The target is a bacterial DUF4440 domain-containing protein.

Target sequence: MKTLPFLLYLLLISSSAFSQNPLNTKGESQEIINLIGSYSTARETKDTVLLKEILVEDVDQLVSSGVWRKGIDEAVKGMMESSAQNPGDRILKVESIRFLNPDAAIVDARYEIKNASGIVRKMWSTFVVVTETEQWKISAIRNMLPVGN

Starting minibinder sequence: GSSDEELRETLAFLERLREPLQVIRRAIVAEMWEAGGPSPATERAYEAWFSVAIPVRERIREIRRALA

Structure prediction before any mutation:
Amino acid sequence: MKTLPFLLYLLLISSSAFSQNPLNTKGESQEIINLIGSYSTARETKDTVLLKEILVEDVDQLVSSGVWRKGIDEAVKGMMESSAQNPGDRILKVESIRFLNPDAAIVDARYEIKNASGIVRKMWSTFVVVTETEQWKISAIRNMLPVGN
Amino acid sequence: GSSDEELRETLAFLERLREPLQVIRRAIVAEMWEAGGPSPATERAYEAWFSVAIPVRERIREIRRALA
Repeated sequence: MKTLPFLLYLLLISSSAFSQNPLNTKGESQEIINLIGSYSTARETKDTVLLKEILVEDVDQLVSSGVWRKGIDEAVKGMMESSAQNPGDRILKVESIRFLNPDAAIVDARYEIKNASGIVRKMWSTFVVVTETEQWKISAIRNMLPVGN
Repeated sequence: GSSDEELRETLAFLERLREPLQVIRRAIVAEMWEAGGPSPATERAYEAWFSVAIPVRERIREIRRALA
């Protein structure tokens, strides 16, 4: 295989993946990454003012145990209780962003907790994010613990 | 006090700017969407929008914390 045609093929594959998402600009994707980072920071520092700024009023969350938290007050309360009960070093890393339209996206993030013994629990968090008053906010949260961990 | 009243007036004004900022953002983003991606012109417009929108958000948050 000649190297030039192979490189062009790789570039075309990469371009196709990005072209499926016409809003995949550095600015909008970075805004969403920053939103998820703000959520993680607000949880870590128990900053309920920031949580209420970045969540929509009717946010809902399904936690990995199967419990629902509906509305911003239930969600924030549950988040504060859960952060207090589950200490550890947390990493929440955005793995993919899929824009549904100019004002809505699905975000899949890897959620890892390393406890004091060095054991790492790996979970998924999926977010639905929407624009509201010029800013991206979290509309839905789904936490999943993979079976067999 | 009277400084709190000034903060509330500033907050109310900044809150009114958020809808025009969304209209501008949506126009820029719609152009990118129809064009199949960003262009140098829409990227510059987005950066200009961003340079106004972010300080407005941050100032609103600061005032809300001061009044809490």

Nothing here is measured in a lab: the structures are computed, and each effect is judged by how a prediction model rates the interface.

## Variant 1: Arg65Leu

We begin with the starting design as our template and make Arg65Leu, in the binder's second helix. Predicted affinity is about the same. The arginine forms a salt bridge with target Asp47 and rests against Val49, whereas leucine finds no lasting partner. Binder Arg61 takes over the bridge to Asp47, which may cover the loss. We keep the template.

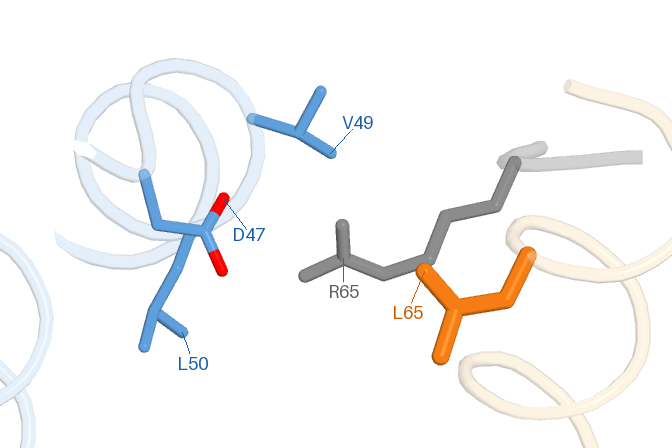
Arg65Leu beside target Asp47, Val49 and Leu50, with the old side chain gray, the new one orange and the target's residues blue. Dashes in these pictures mark polar contacts in a single prediction; the text follows the consensus of the predictions, so the two can differ.

## Variant 2: Met32Trp/Arg65Lys

Met32Trp/Arg65Lys puts an edit in each helix, and predicted affinity is far lower. In the template, Met32 only grazes target Pro22 and Thr25, while Arg65 pairs with target Asp47. The variant cannot be placed reliably on the target. Since lysine preserves the charge, the bulky tryptophan is the likelier culprit, though it is not tested alone. We discard the pair.

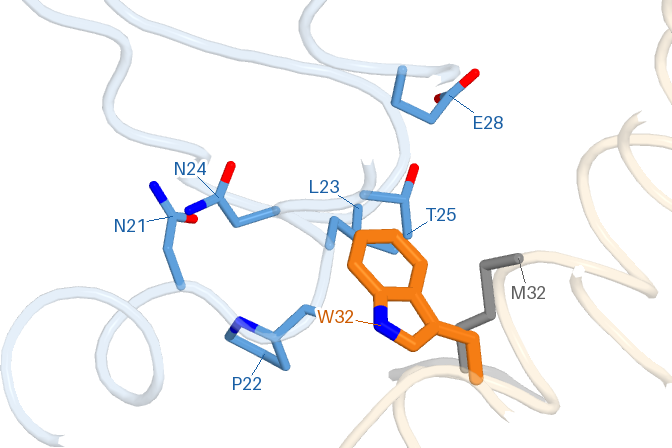
Met32Trp laid onto the template's pose, with target Pro22, Leu23, Thr25 and their neighbors.

## Variant 3: Gly37Ile

With Gly37Ile, in the loop between the binder's helices, predicted affinity is higher. Glycine just brushes target Pro22, and isoleucine makes no steady contact, so local contacts don't explain the gain. The binder does shift, and its Tyr46 gains a hydrogen bond to the backbone of target Glu28. Perhaps a less flexible loop favors that seating. This variant becomes the template.

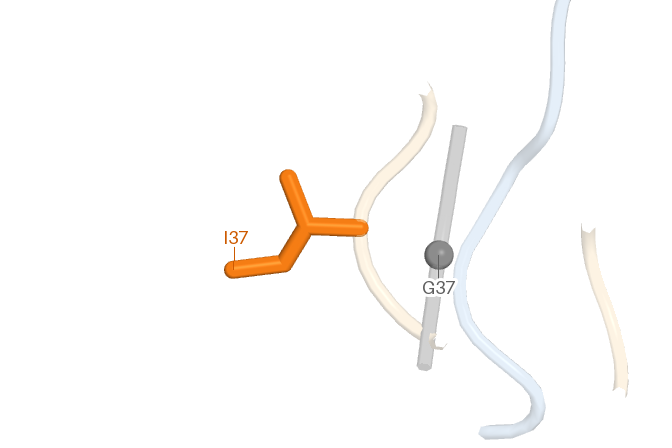
Gly37Ile, with the old binder laid onto the new pose and no target residue near enough to draw.

## Variant 4: Arg26Glu/Ala45Gly

Next comes Arg26Glu/Ala45Gly, which gives much lower predicted affinity. Arg26, in the first helix, forms a salt bridge with target Asp103, while Ala45, in the second, has no stable target contact. No trustworthy pose emerges for the variant. Glutamate may repel the aspartate, and glycine may loosen its helix, but we cannot separate those effects. Neither edit is kept.

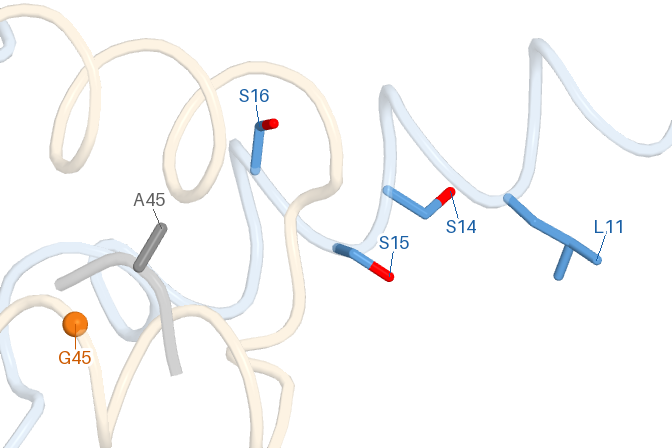
Ala45Gly, shown with target Leu11, Ser14, Ser15 and Ser16.

## Variant 5: Gln22Arg

Gln22Arg, in the first helix, moves predicted affinity higher. Glutamine hydrogen-bonds to target Thr131 and lies against Glu134. Arginine gives up that bond and lies along both Thr133 and Glu134. The pose adjusts too, bringing binder Met32 against target Leu23. A long, positive side chain plausibly suits this acidic loop even without a salt bridge. We carry Arg22 forward.

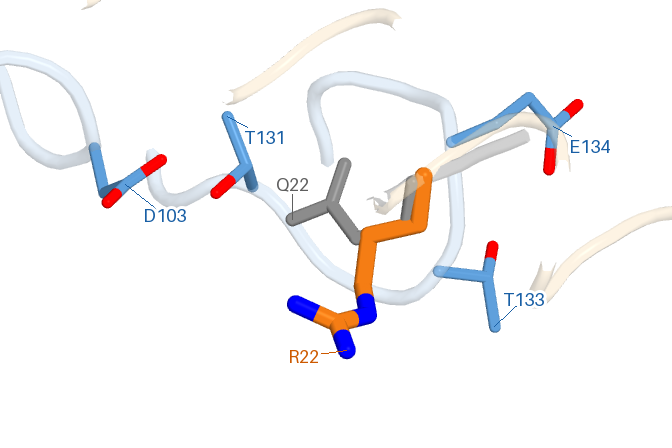
Gln22Arg among target Asp103, Thr131, Thr133 and Glu134.

## Variant 6: Arg18Leu

One helical turn earlier we try Arg18Leu, and predicted affinity is far lower. Arg18 sits against target Thr133 and Glu134, with a salt bridge to Glu134 and a hydrogen bond to Gln135. Leucine retains only the packing against Glu134, and binder Arg22, Arg25 and Val29 each lose some packing as well. A hydrophobic side chain seems a poor substitute for a positive one here. The template stands.

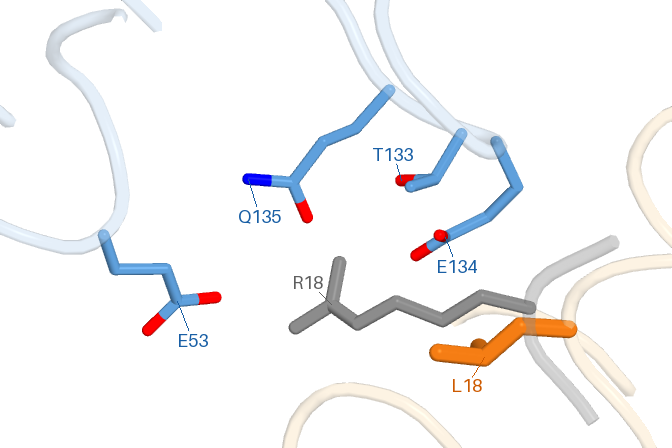
Arg18Leu with target Glu53, Thr133, Glu134 and Gln135.

## Variant 7: Arg18Asp

Arg18Asp, at the same position, also leaves predicted affinity much lower than the template's. Where arginine engages target Glu134 and Gln135, we now have no dependable pose to inspect. The likely problem is that aspartate, short and negative, turns attraction to the target's glutamate into repulsion. Arg18 stays.

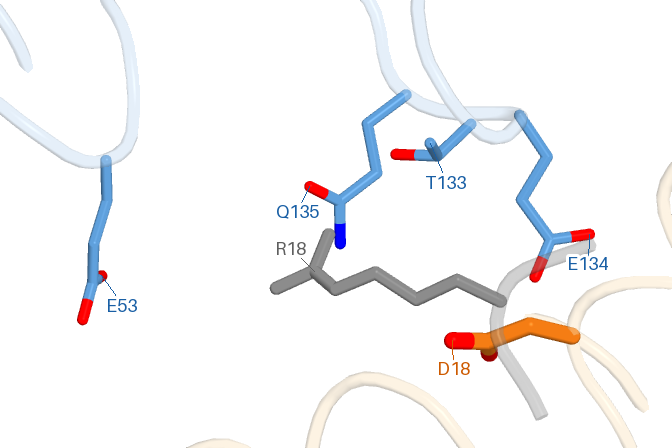
Arg18Asp near target Glu53, Thr133, Glu134 and Gln135.

## Variant 8: Arg61His/Arg65Lys

Toward the end of the second helix, Arg61His/Arg65Lys yields higher predicted affinity. Arg61 touches target Leu50 and forms a salt bridge with Glu53. Histidine keeps the Leu50 contact, and both rests against Glu53 and hydrogen-bonds to it. Binder Arg64 also settles against that glutamate. Lys65 meets target Asp47 and Val49 just as arginine does.

The contacts suggest that the compact histidine allows a closer fit, but the gain belongs to the pair. Both edits enter the template.

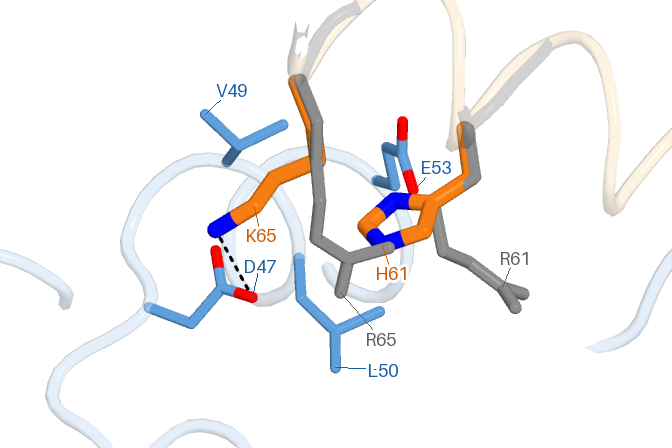
Arg61His/Arg65Lys with target Asp47, Val49, Leu50 and Glu53, the old binder laid onto the new pose.

## Variant 9: Ser3Thr

Ser3Thr, at the start of the first helix, leaves predicted affinity essentially unchanged. Neither side chain holds a contact with the target, so the extra methyl group presumably has little to act on. We stay with serine.

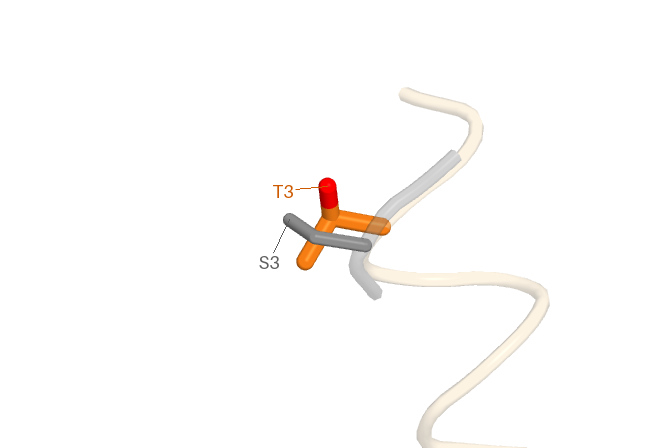
Ser3Thr, with no target residue close enough to show.

## Variant 10: Arg26His

After Arg26His, predicted affinity holds roughly level. Arginine lies against target Asp103 and forms a salt bridge with it, while histidine scarcely reaches it. The pose shifts, and binder Arg22 comes away from target Glu134. This bridge therefore looks dispensable, which suggests that Arg26Glu/Ala45Gly suffers from the negative charge, the glycine or both. The template keeps Arg26.

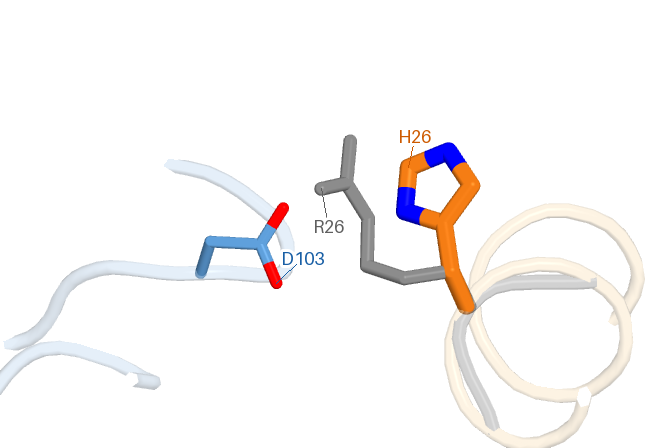
Arg26His and target Asp103, with the old binder superimposed on the new pose.

## Variant 11: Arg18Met/Arg22Val

Arg18Met/Arg22Val changes adjacent turns of the first helix, and predicted affinity comes out far lower. Both new side chains still touch target Glu134, but position 18 loses its salt bridge there and its hydrogen bond to Gln135, and position 22 no longer reaches Thr133. Binder Arg57 also loses its bridge to Glu134. Removing so much positive charge beside this loop is a plausible cause, though each edit's share is unknown. We keep both arginines.

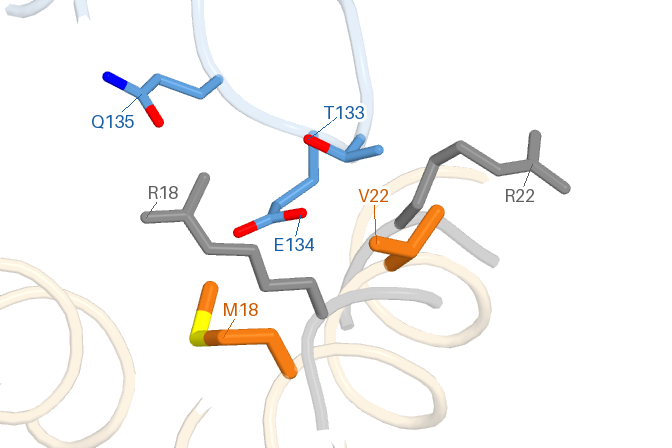
Arg18Met/Arg22Val alongside target Thr133, Glu134 and Gln135.

## Variant 12: Arg57Gln

In the second helix, Arg57Gln sends predicted affinity sharply lower. Arginine forms salt bridges with target Glu31 and Glu134, linking a helix of the target to one of its loops. Glutamine still touches target Gln135 and hydrogen-bonds to Glu134, but loses Glu31 altogether. Being shorter and neutral, it apparently cannot hold the two acids together. The edit is dropped.

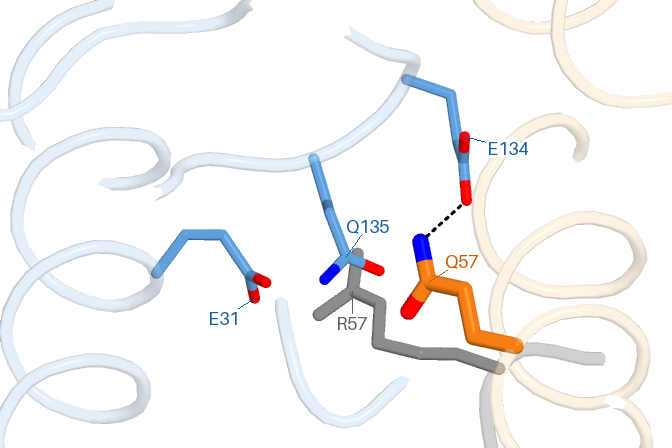
Arg57Gln with target Glu31, Glu134 and Gln135.

## Variant 13: Arg25Leu

Back in the first helix, Arg25Leu makes predicted affinity far lower. Arg25 forms salt bridges with target Glu28 and Asp103, hydrogen-bonds to the backbone of Pro102 and leans on Thr131. With leucine, the binder's placement becomes uncertain. Arginine's charged tip can serve several partners at once, and losing that network probably explains the result. We retain Arg25.

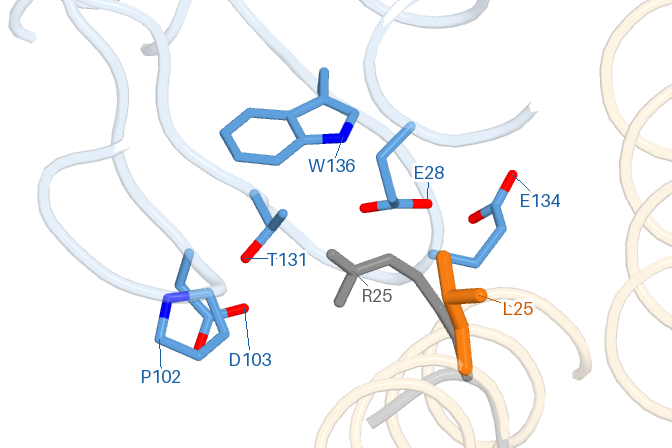
Arg25Leu laid onto the template's pose, with target residues including Glu28, Pro102, Asp103 and Thr131.

## Variant 14: Arg22His/Phe50Leu

For Arg22His/Phe50Leu, predicted affinity is about even with the template's. Histidine preserves the packing against target Thr133 and Glu134 and adds a hydrogen bond to the Thr133 backbone. In the second helix, Phe50 covers target Gly27 and Glu31, while the smaller leucine reaches only Glu31. Both edits may be harmless, or a gain may offset a loss. Neither is adopted.

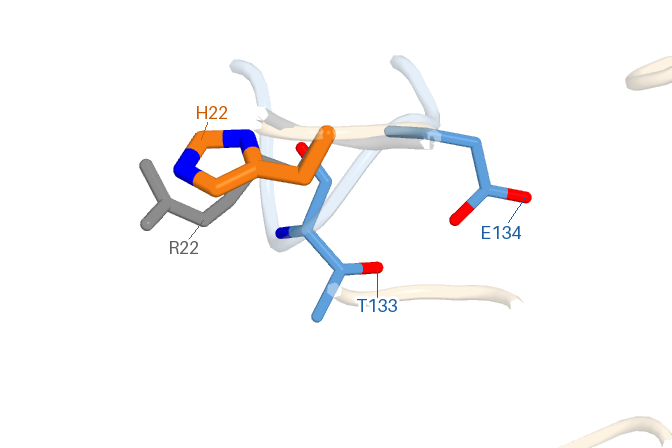
Arg22His next to target Thr133 and Glu134.

## Variant 15: Arg18Lys/Ala68Thr

Arg18Lys/Ala68Thr makes no appreciable difference to predicted affinity. Lysine stays against target Glu134 but lacks arginine's salt bridge and its hydrogen bond to Gln135. Binder Arg57 loses its own bridge to Glu134 too. At the binder's tail, alanine and threonine alike only skim target Val49.

Compare this with leucine, aspartate and methionine at position 18. Unless Thr68 is compensating, positive charge seems to matter more there than any particular bond. The template is unchanged.

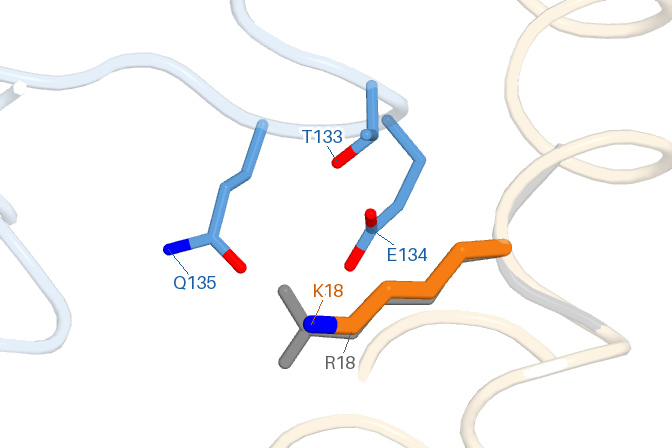
Arg18Lys beside target Thr133, Glu134 and Gln135.

## Variant 16: Ser39Trp

With Ser39Trp, in the binder's connecting loop, predicted affinity is lower. Serine has no regular partner on the target, whereas tryptophan lies against target Asn24 and Lys26. The added contacts don't explain the decline, although a large ring might strain the loop or sit poorly on these polar residues. We keep serine.

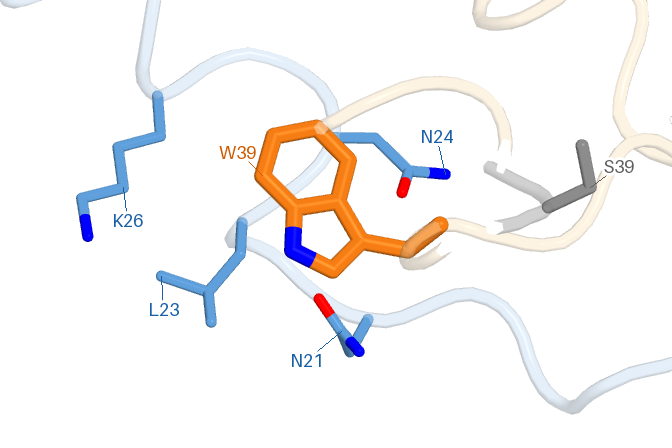
Ser39Trp with target Asn21, Leu23, Asn24 and Lys26, the old binder laid onto the new pose.

## What this target wants

The best design overall carries Gln22Arg/Gly37Ile/Arg61His/Arg65Lys. Its predicted affinity is far higher than the starting design's, and its interface is modelled with confidence.

Final sequence: GSSDEELRETLAFLERLREPLRVIRRAIVAEMWEAGIPSPATERAYEAWFSVAIPVRERIHEIRKALA

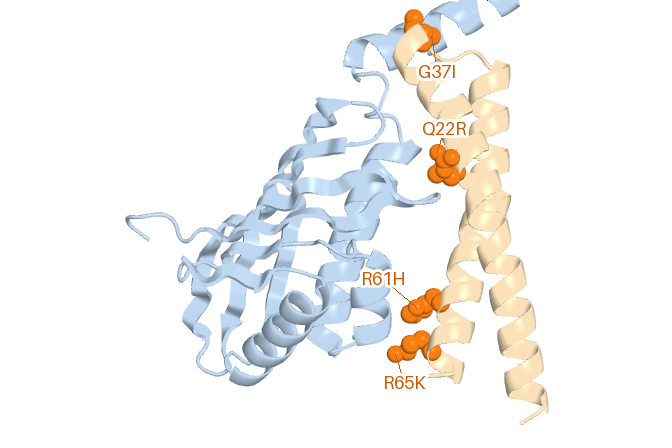
The final complex, with the target pale blue, the binder pale orange and the side chains that differ from the start as orange spheres.

The predictions favor a binder that meets the target's acidic residues with well-placed positive charge. They favor arginine at binder position 25, between target Glu28 and Asp103, and at 57, reaching target Glu31 and Glu134. Position 18 calls for a positive side chain near Glu134, with lysine apparently able to stand in for arginine.

Around these, the predictions prefer arginine to glutamine at binder position 22, where histidine may also serve, and isoleucine to glycine at 37. His61 with Lys65 suits the target patch from Asp47 to Glu53, while the salt bridges from binder positions 26 and 65 each appear dispensable. Binder Val29 and Trp33 cover target Leu23 and Pro102, and binder Tyr46 engages target Glu28, but these positions go unedited, so their preferences remain untested.

Finally, the predictions argue against hydrophobic or acidic residues at binder position 18, against removing the charge at 25 or 57, and against tryptophan at 39. Tryptophan at 32, glutamate at 26 and glycine at 45 are also suspect, though each is seen only alongside another edit.